Changing a minibinder against a DUF4376 domain-containing protein

Target sequence: MIQKVIKYKHEGNTYDSFSQLKQAYPYISFPIGAGDDVLLALGIEKVKAYPPLERCKEIMQTKAGITFSQKRDSIRWLDINGNKYGFDCASEDITNFMAAYTPLLIAGTGTVFYKVWLSETEKGIVELTTDNMTAVYTAVRSGQMVAYTWYEAKKSEIQNAEDIKALLEITLED

Starting binder sequence: SKIEEKIEKLIKKAKELLKEFLAFPDSSFGPESMELQQQYWEALDELIALKKEQNKEKKEEKKK

The two are predicted to dock like this:
Amino acid sequence: MIQKVIKYKHEGNTYDSFSQLKQAYPYISFPIGAGDDVLLALGIEKVKAYPPLERCKEIMQTKAGITFSQKRDSIRWLDINGNKYGFDCASEDITNFMAAYTPLLIAGTGTVFYKVWLSETEKGIVELTTDNMTAVYTAVRSGQMVAYTWYEAKKSEIQNAEDIKALLEITLED
Amino acid sequence: SKIEEKIEKLIKKAKELLKEFLAFPDSSFGPESMELQQQYWEALDELIALKKEQNKEKKEEKKK
Repeated sequence: MIQKVIKYKHEGNTYDSFSQLKQAYPYISFPIGAGDDVLLALGIEKVKAYPPLERCKEIMQTKAGITFSQKRDSIRWLDINGNKYGFDCASEDITNFMAAYTPLLIAGTGTVFYKVWLSETEKGIVELTTDNMTAVYTAVRSGQMVAYTWYEAKKSEIQNAEDIKALLEITLED
Repeated sequence: SKIEEKIEKLIKKAKELLKEFLAFPDSSFGPESMELQQQYWEALDELIALKKEQNKEKKEEKKK
């Protein structure tokens, strides 16, 4: 969510920071730690406003990227041989998975011992067939594609927003 | 050409892509590495499809 920031209003002008205000009024001596009452007496109002549109878009793109990574990297739970196993999907886990799976797929038969989540709190090593690993591959690929499709749509929505009101209507949940 | 020839060429490609994959330092599969990841996924998808087609041909020959 984009948060409002403090800006400084003086003589009909709005400044994005106290530094910018001081640059515009170099002959004003501000006491160290000047409170709101001192600023007001000098004719300076503190207002809350959203950052400029392009900065708001940058903030939203960053949040969308974080959410994308969470969706892409989430643990995938599959029922394999009547057991529910969780498969880590962070980048290192994908690399390790592909190193184990690709030779198995090429051979067309065989098994591999692979570390999986046995529950939300316990990991263990299980023996997985080529067909089991193909099912894991399919789930991981599908989940990453869903995440990437969501992310591309959100990047486009953010890029195309014409004002902050439109930008705030964009949902990054789900 | 034969499905077997296509599978052999694709295995060669998949092995080369895996080699690049493993040589890519502990980098995430984030947006910057997505092109390599996508080439690898596409190669594996095609290999899976060809192996399925090969199995269909074996079943059809068995019925004859």

All structures and binding effects here are model predictions, so experiments might show something different.

1. Q: The baseline, initially the starting binder, has A14 in helix 1, making no lasting target contact. Is A14->V predicted to improve binding, or is it a liability?

A: It improves predicted binding and enters the baseline. Valine grazes target T102 and I106, so its extra methyl groups may fill a little space beside them.

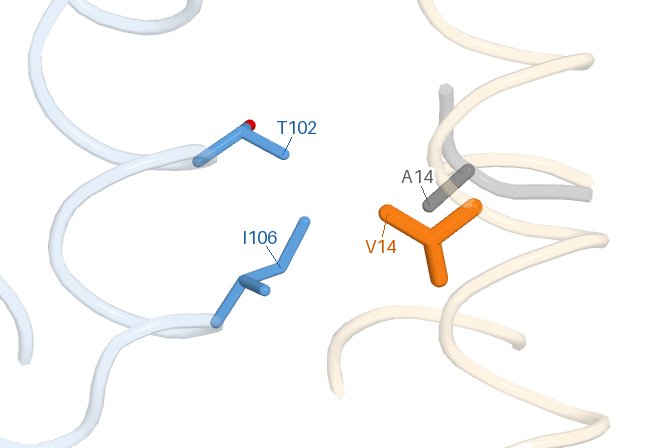
A14->V near target T102 and I106, with the old side chain gray, the new one orange and target residues blue. Throughout, dashed lines are the polar contacts of just the one model drawn; some don't hold up in repeat predictions, and the text doesn't count them.

2. Q: Binder F21 (helix 1) rests on target T95, while binder W41 (helix 2) meets target M98 and R141 and forms a backbone hydrogen bond with Y137. Are F21->N and W41->L together likely to strengthen binding?

A: No, they are probably neutral, and the baseline stays. N21 only brushes target M98, but L41 contacts target I94, Y137 and R141 and keeps the hydrogen bond. Gains and losses may cancel.

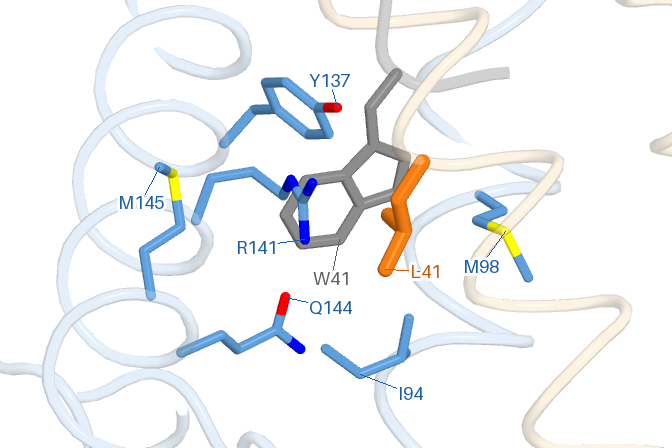
W41->L among target I94, M98, Y137, R141, Q144 and M145.

3. Q: Binder D45 (helix 2) hydrogen-bonds to target Y137 and forms a salt bridge with R141. True or false: with D45->F, predicted binding falls below the baseline's.

A: True, and the change is dropped. The binder can no longer be placed reliably. Phenylalanine cannot replace either polar interaction, which probably explains the loss.

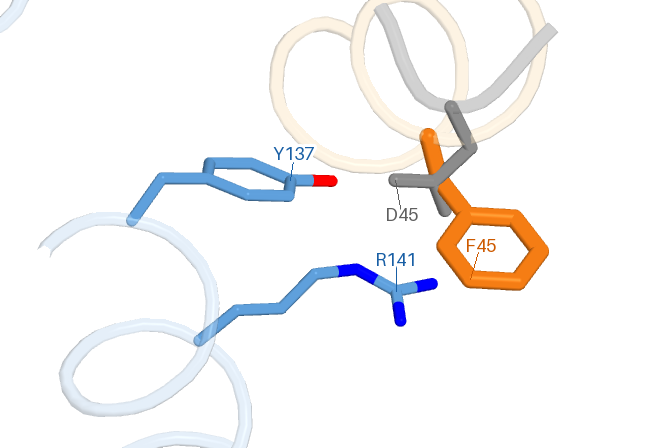
D45->F beside target Y137 and R141.

4. Q: Binder F29 (loop) lies against target R72, and binder Q37 (helix 2) skims target Q144. Up, down or flat: where do F29->Y and Q37->M send predicted binding?

A: Up, and both join the baseline. Y29 contacts target R72 and S91, while M37 lightly touches I94 and Q144. A hydroxyl-bearing ring may suit this polar patch, but neither change is tested alone.

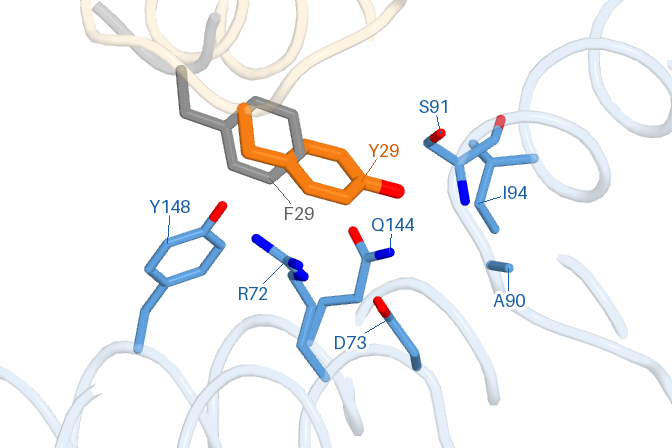
F29->Y with target R72, D73, A90, S91, I94, Q144 and Y148.

5. Q: Binder S28 (loop) and Q38 (helix 2) make no regular target contact, while W41 sits against target M98, Y137, R141 and Q144. What is the expected outcome of S28->G, Q38->F and W41->F?

A: Probably improved binding, and all three are kept. F41 preserves tryptophan's contacts, G28 stays clear, and F38 reaches target M145 and Y148. Binder Y29 and D26 gain hydrogen bonds to target D73 and S91, respectively. New nonpolar packing is a plausible cause, though the credit cannot be divided.

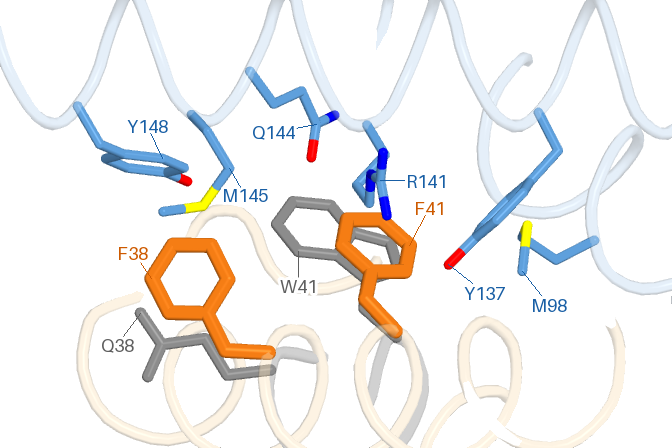
W41->F and Q38->F with target M98, Y137, R141, Q144, M145 and Y148.

6. Q: Binder L22 (helix 1) just reaches target T95. Should L22->F improve binding, or be a liability?

A: It is a predicted liability and is discarded. The ring presses against target T95 and A99, while binder D45 loses its packing with target R141. The added bulk may shift the binder unfavorably.

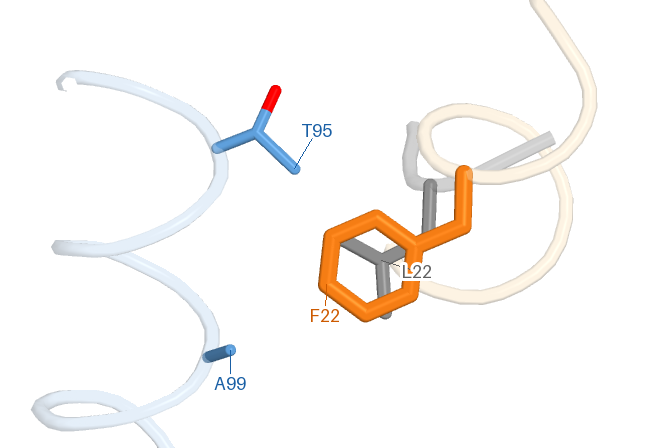
L22->F beside target T95 and A99.

7. Q: In binder helix 2, M34 contacts target Y148, and I48 contacts target L105, T134 and Y137. Are M34->F and I48->A likely to strengthen binding?

A: No, they probably weaken it greatly, so neither is kept. No trustworthy bound arrangement emerges. Alanine may leave a nonpolar gap, or phenylalanine may crowd target Y148; either could be responsible.

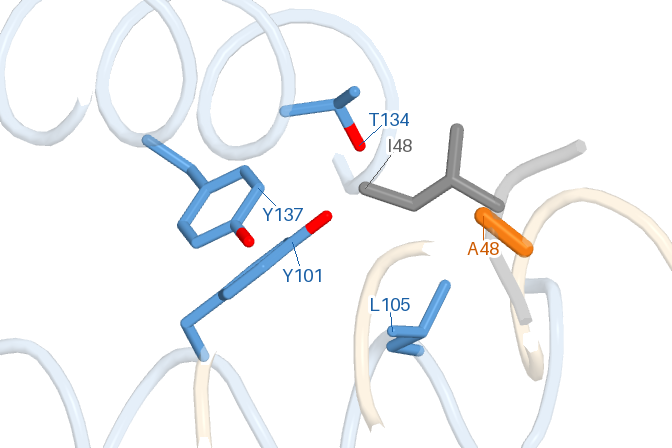
I48->A with target Y101, L105, T134 and Y137.

8. Q: Binder S33 (helix 2) has no persistent target partner. True or false: with S33->R, the binder is predicted to bind less well than the baseline.

A: False; predicted binding improves, making this the baseline. Arginine hydrogen-bonds to target T95 and to both the side chain and backbone of S91. Binder Y29 also gains a bond to that backbone. Arginine's length probably reaches partners that serine cannot.

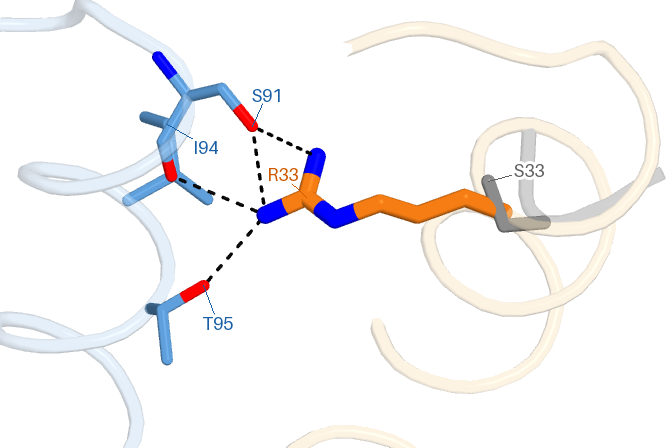
S33->R with target S91, I94 and T95.

9. Q: In binder helix 2, L44 nestles against target M98, Y101 and Y137, while Q54 is away from the interface. Do L44->A and Q54->L move predicted binding up, down or leave it flat?

A: Flat, so the baseline holds. A44 retains only target Y137, and L54 finds no partner. Binder L18 gains contact with target M98 and A99, perhaps compensating.

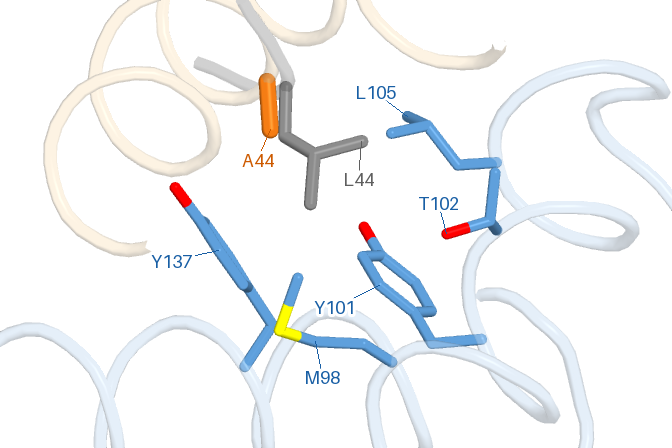
L44->A with target M98, Y101, T102, L105 and Y137.

10. Q: Binder L22 grazes target T95 and A99, while S27 (loop) and E46 (helix 2) lack lasting target contacts. What is the expected outcome of L22->F, S27->L and E46->Q?

A: Probably diminished binding, and none is kept. F22 leans on target T95 and A99, L27 meets E92 and forms a backbone hydrogen bond with S91, and Q46 stays clear. Binder Y29 loses its bond to the target's S91 backbone. Design 6 makes F22 a likely contributor.

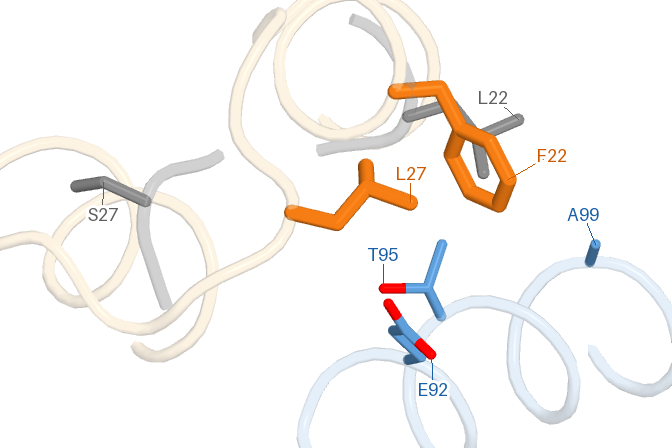
L22->F and S27->L with target E92, T95 and A99.

11. Q: Binder K15 (helix 1) lies on target I106, L22 skims target T95 and A99, and S27 has no regular partner. Are K15->E, L22->F and S27->L predicted to improve binding, or are they a liability?

A: They are a large predicted liability and are dropped. E15 keeps target I106, F22 contacts T95 and A99, and L27 bonds to S91. Binder R33 loses its bond to the target's S91 backbone, and binder F21 leaves target I94. These shifts do not clearly explain so large a drop.

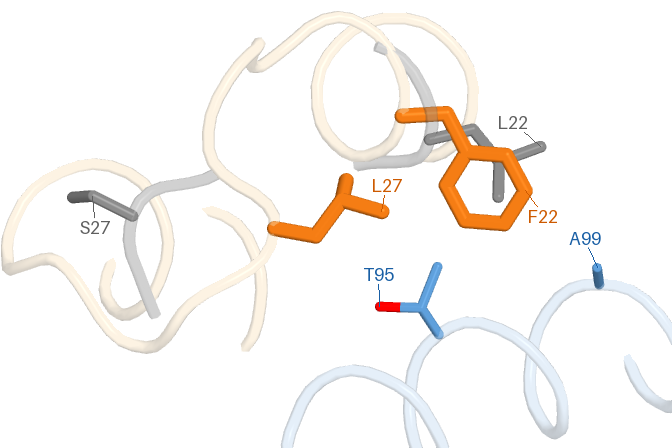
L22->F and S27->L near target T95 and A99.

12. Q: Binder K15 rests against target I106. Is K15->E alone likely to strengthen binding?

A: No, it is probably neutral, and lysine stays. Glutamate keeps the contact, suggesting that it depends on the side chain's carbon stem rather than its charge. This change alone cannot account for design 11.

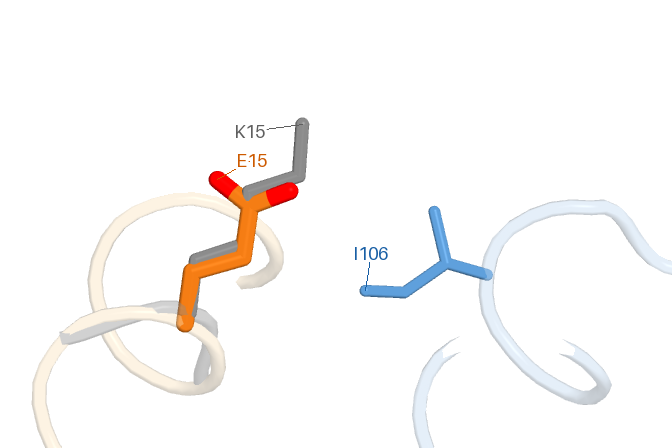
K15->E beside target I106.

13. Q: Binder L22 lightly touches target T95 and A99. True or false: with L22->P, predicted binding no longer matches the baseline's.

A: True; it is far weaker in the prediction, and leucine stays. Proline makes no lasting contact, and binder K15, F21 and Y29 lose target I106, T95 and R72, respectively. Lacking a backbone NH, proline probably distorts helix 1.

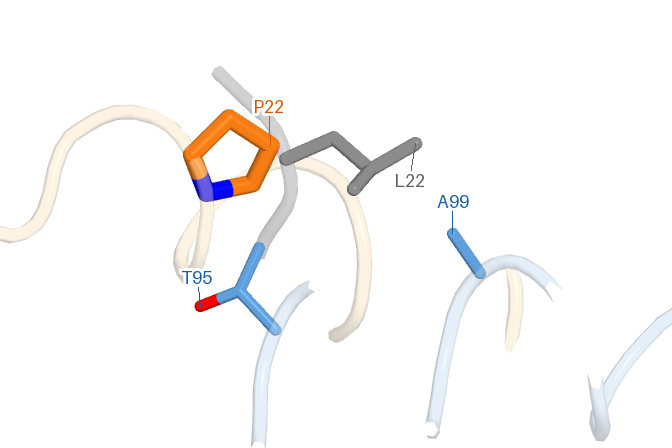
L22->P near target T95 and A99.

14. Q: Binder F24 and P25 (loop) and K59 (helix 2) have no consistent target contacts. Up, down or flat: how do F24->M, P25->A and K59->A affect predicted binding?

A: Flat, leaving the baseline unchanged. The replacements also stay off the target, which may explain the tolerance. Binder Y29 and R33 lose their bonds to the target's S91 backbone, while Y29 gains one to target Q144.

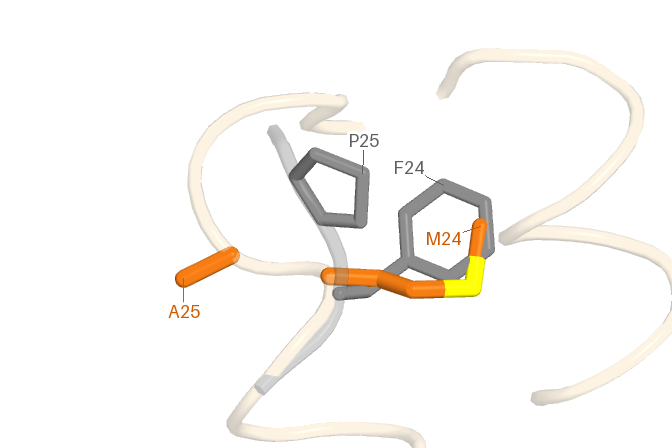
P25->A and F24->M, with the old binder laid onto the new pose and no target residue close enough to draw.

15. Q: Binder L44 contacts target M98, Y101 and Y137. What is the expected outcome of L44->A alone?

A: Probably unchanged binding, so leucine remains. As in design 9, alanine keeps only target Y137, while binder L18 picks up target M98 and A99. The interface seems able to settle around a smaller side chain.

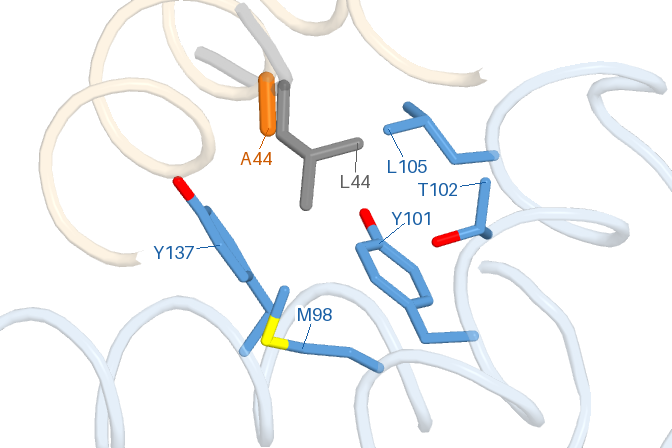
L44->A among target M98, Y101, T102, L105 and Y137.

16. Q: Binder R33 hydrogen-bonds to target S91 and T95, and L44 meets target M98, Y101 and Y137. Should R33->P and L44->I improve binding, or be a liability?

A: They are a predicted liability and are discarded. P33 loses arginine's bonds, while I44 contacts target L105 and Y137. Since position 44 tolerates alanine, losing arginine is the likelier cause, though it is not isolated.

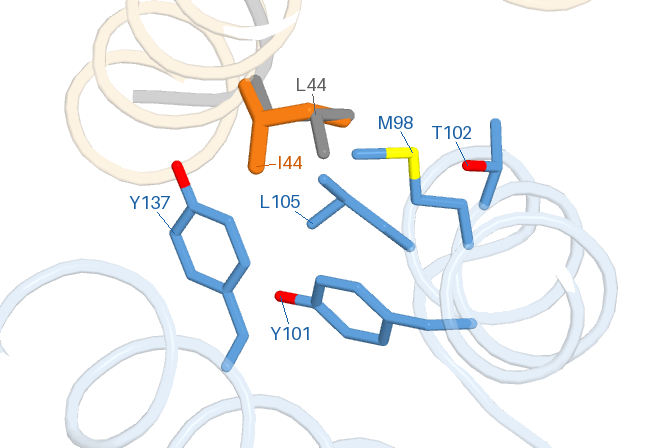
L44->I with target M98, Y101, T102, L105 and Y137.

17. Q: Binder K15 contacts target I106, and L22 brushes target T95 and A99. Are K15->R and L22->I likely to strengthen binding?

A: No, they are probably neutral, and the baseline stands. Both replacements keep the same contacts. Isoleucine matches leucine's size, presumably avoiding phenylalanine's bulk and proline's backbone strain.

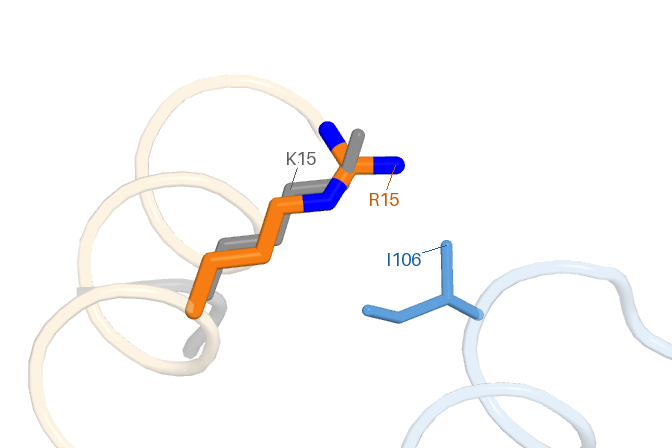
K15->R beside target I106.

18. Q: Binder I7 (helix 1) is off the interface, R33 bonds to target S91 and T95, and L44 contacts target M98, Y101 and Y137. True or false: with I7->V, R33->W and L44->N, predicted binding falls below the baseline's.

A: True, and none is kept. V7 stays clear, W33 lies against target S91 and I94 without arginine's bonds, and N44 retains only Y137. Lost hydrogen bonds or a polar group in a nonpolar patch could each contribute.

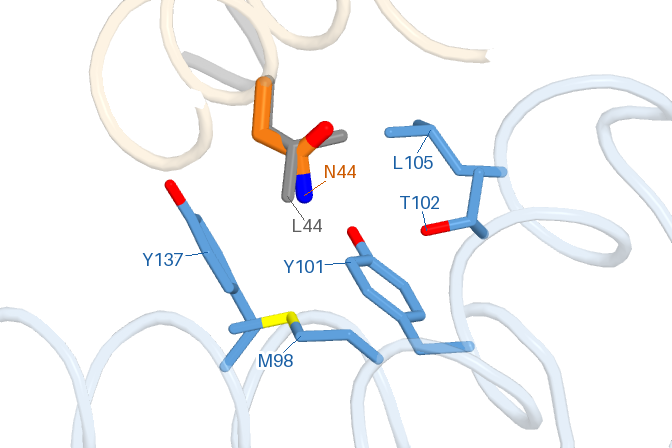
L44->N with target M98, Y101, T102, L105 and Y137.

The best overall is design 8, predicted to bind far better than the start. It carries A14->V, S28->G, F29->Y, S33->R, Q37->M, Q38->F and W41->F.

Final binder sequence: SKIEEKIEKLIKKVKELLKEFLAFPDSGYGPERMELMFQYFEALDELIALKKEQNKEKKEEKKK

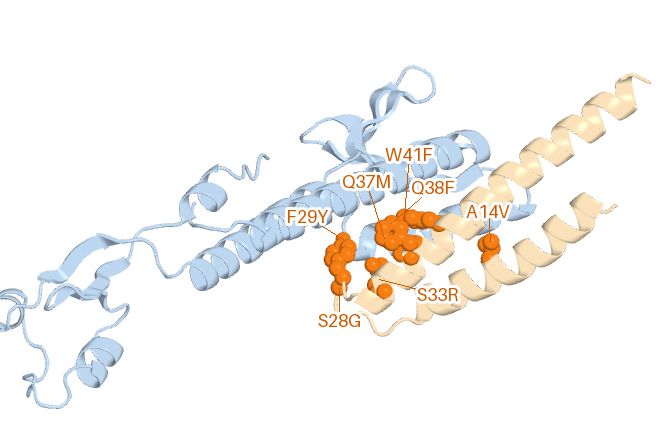
The final complex, with the target pale blue, the binder pale orange and side chains that differ from the start as orange spheres.

The predictions favor nonpolar packing flanked by polar anchors. Single changes support valine at binder 14 near target T102 and I106, arginine at 33 for target S91 and T95, and aspartate at 45 for target Y137 and R141. With less certain individual credit, they favor aromatic binder residues: Y29 by target R72, D73 and S91, F38 on M145 and Y148, and F41 between M98 and Q144. Binder I48 covers target L105, T134 and Y137, while the untested Y40 and K51 hydrogen-bond to target T102 and the L105 and I106 backbone, respectively.

Binder position 15 tolerates either charge, 44 accepts alanine, and 22 suits leucine or isoleucine. The predictions argue against phenylalanine or proline at 22, phenylalanine at 45, M34->F combined with I48->A, and probably any loss of R33's hydrogen bonds.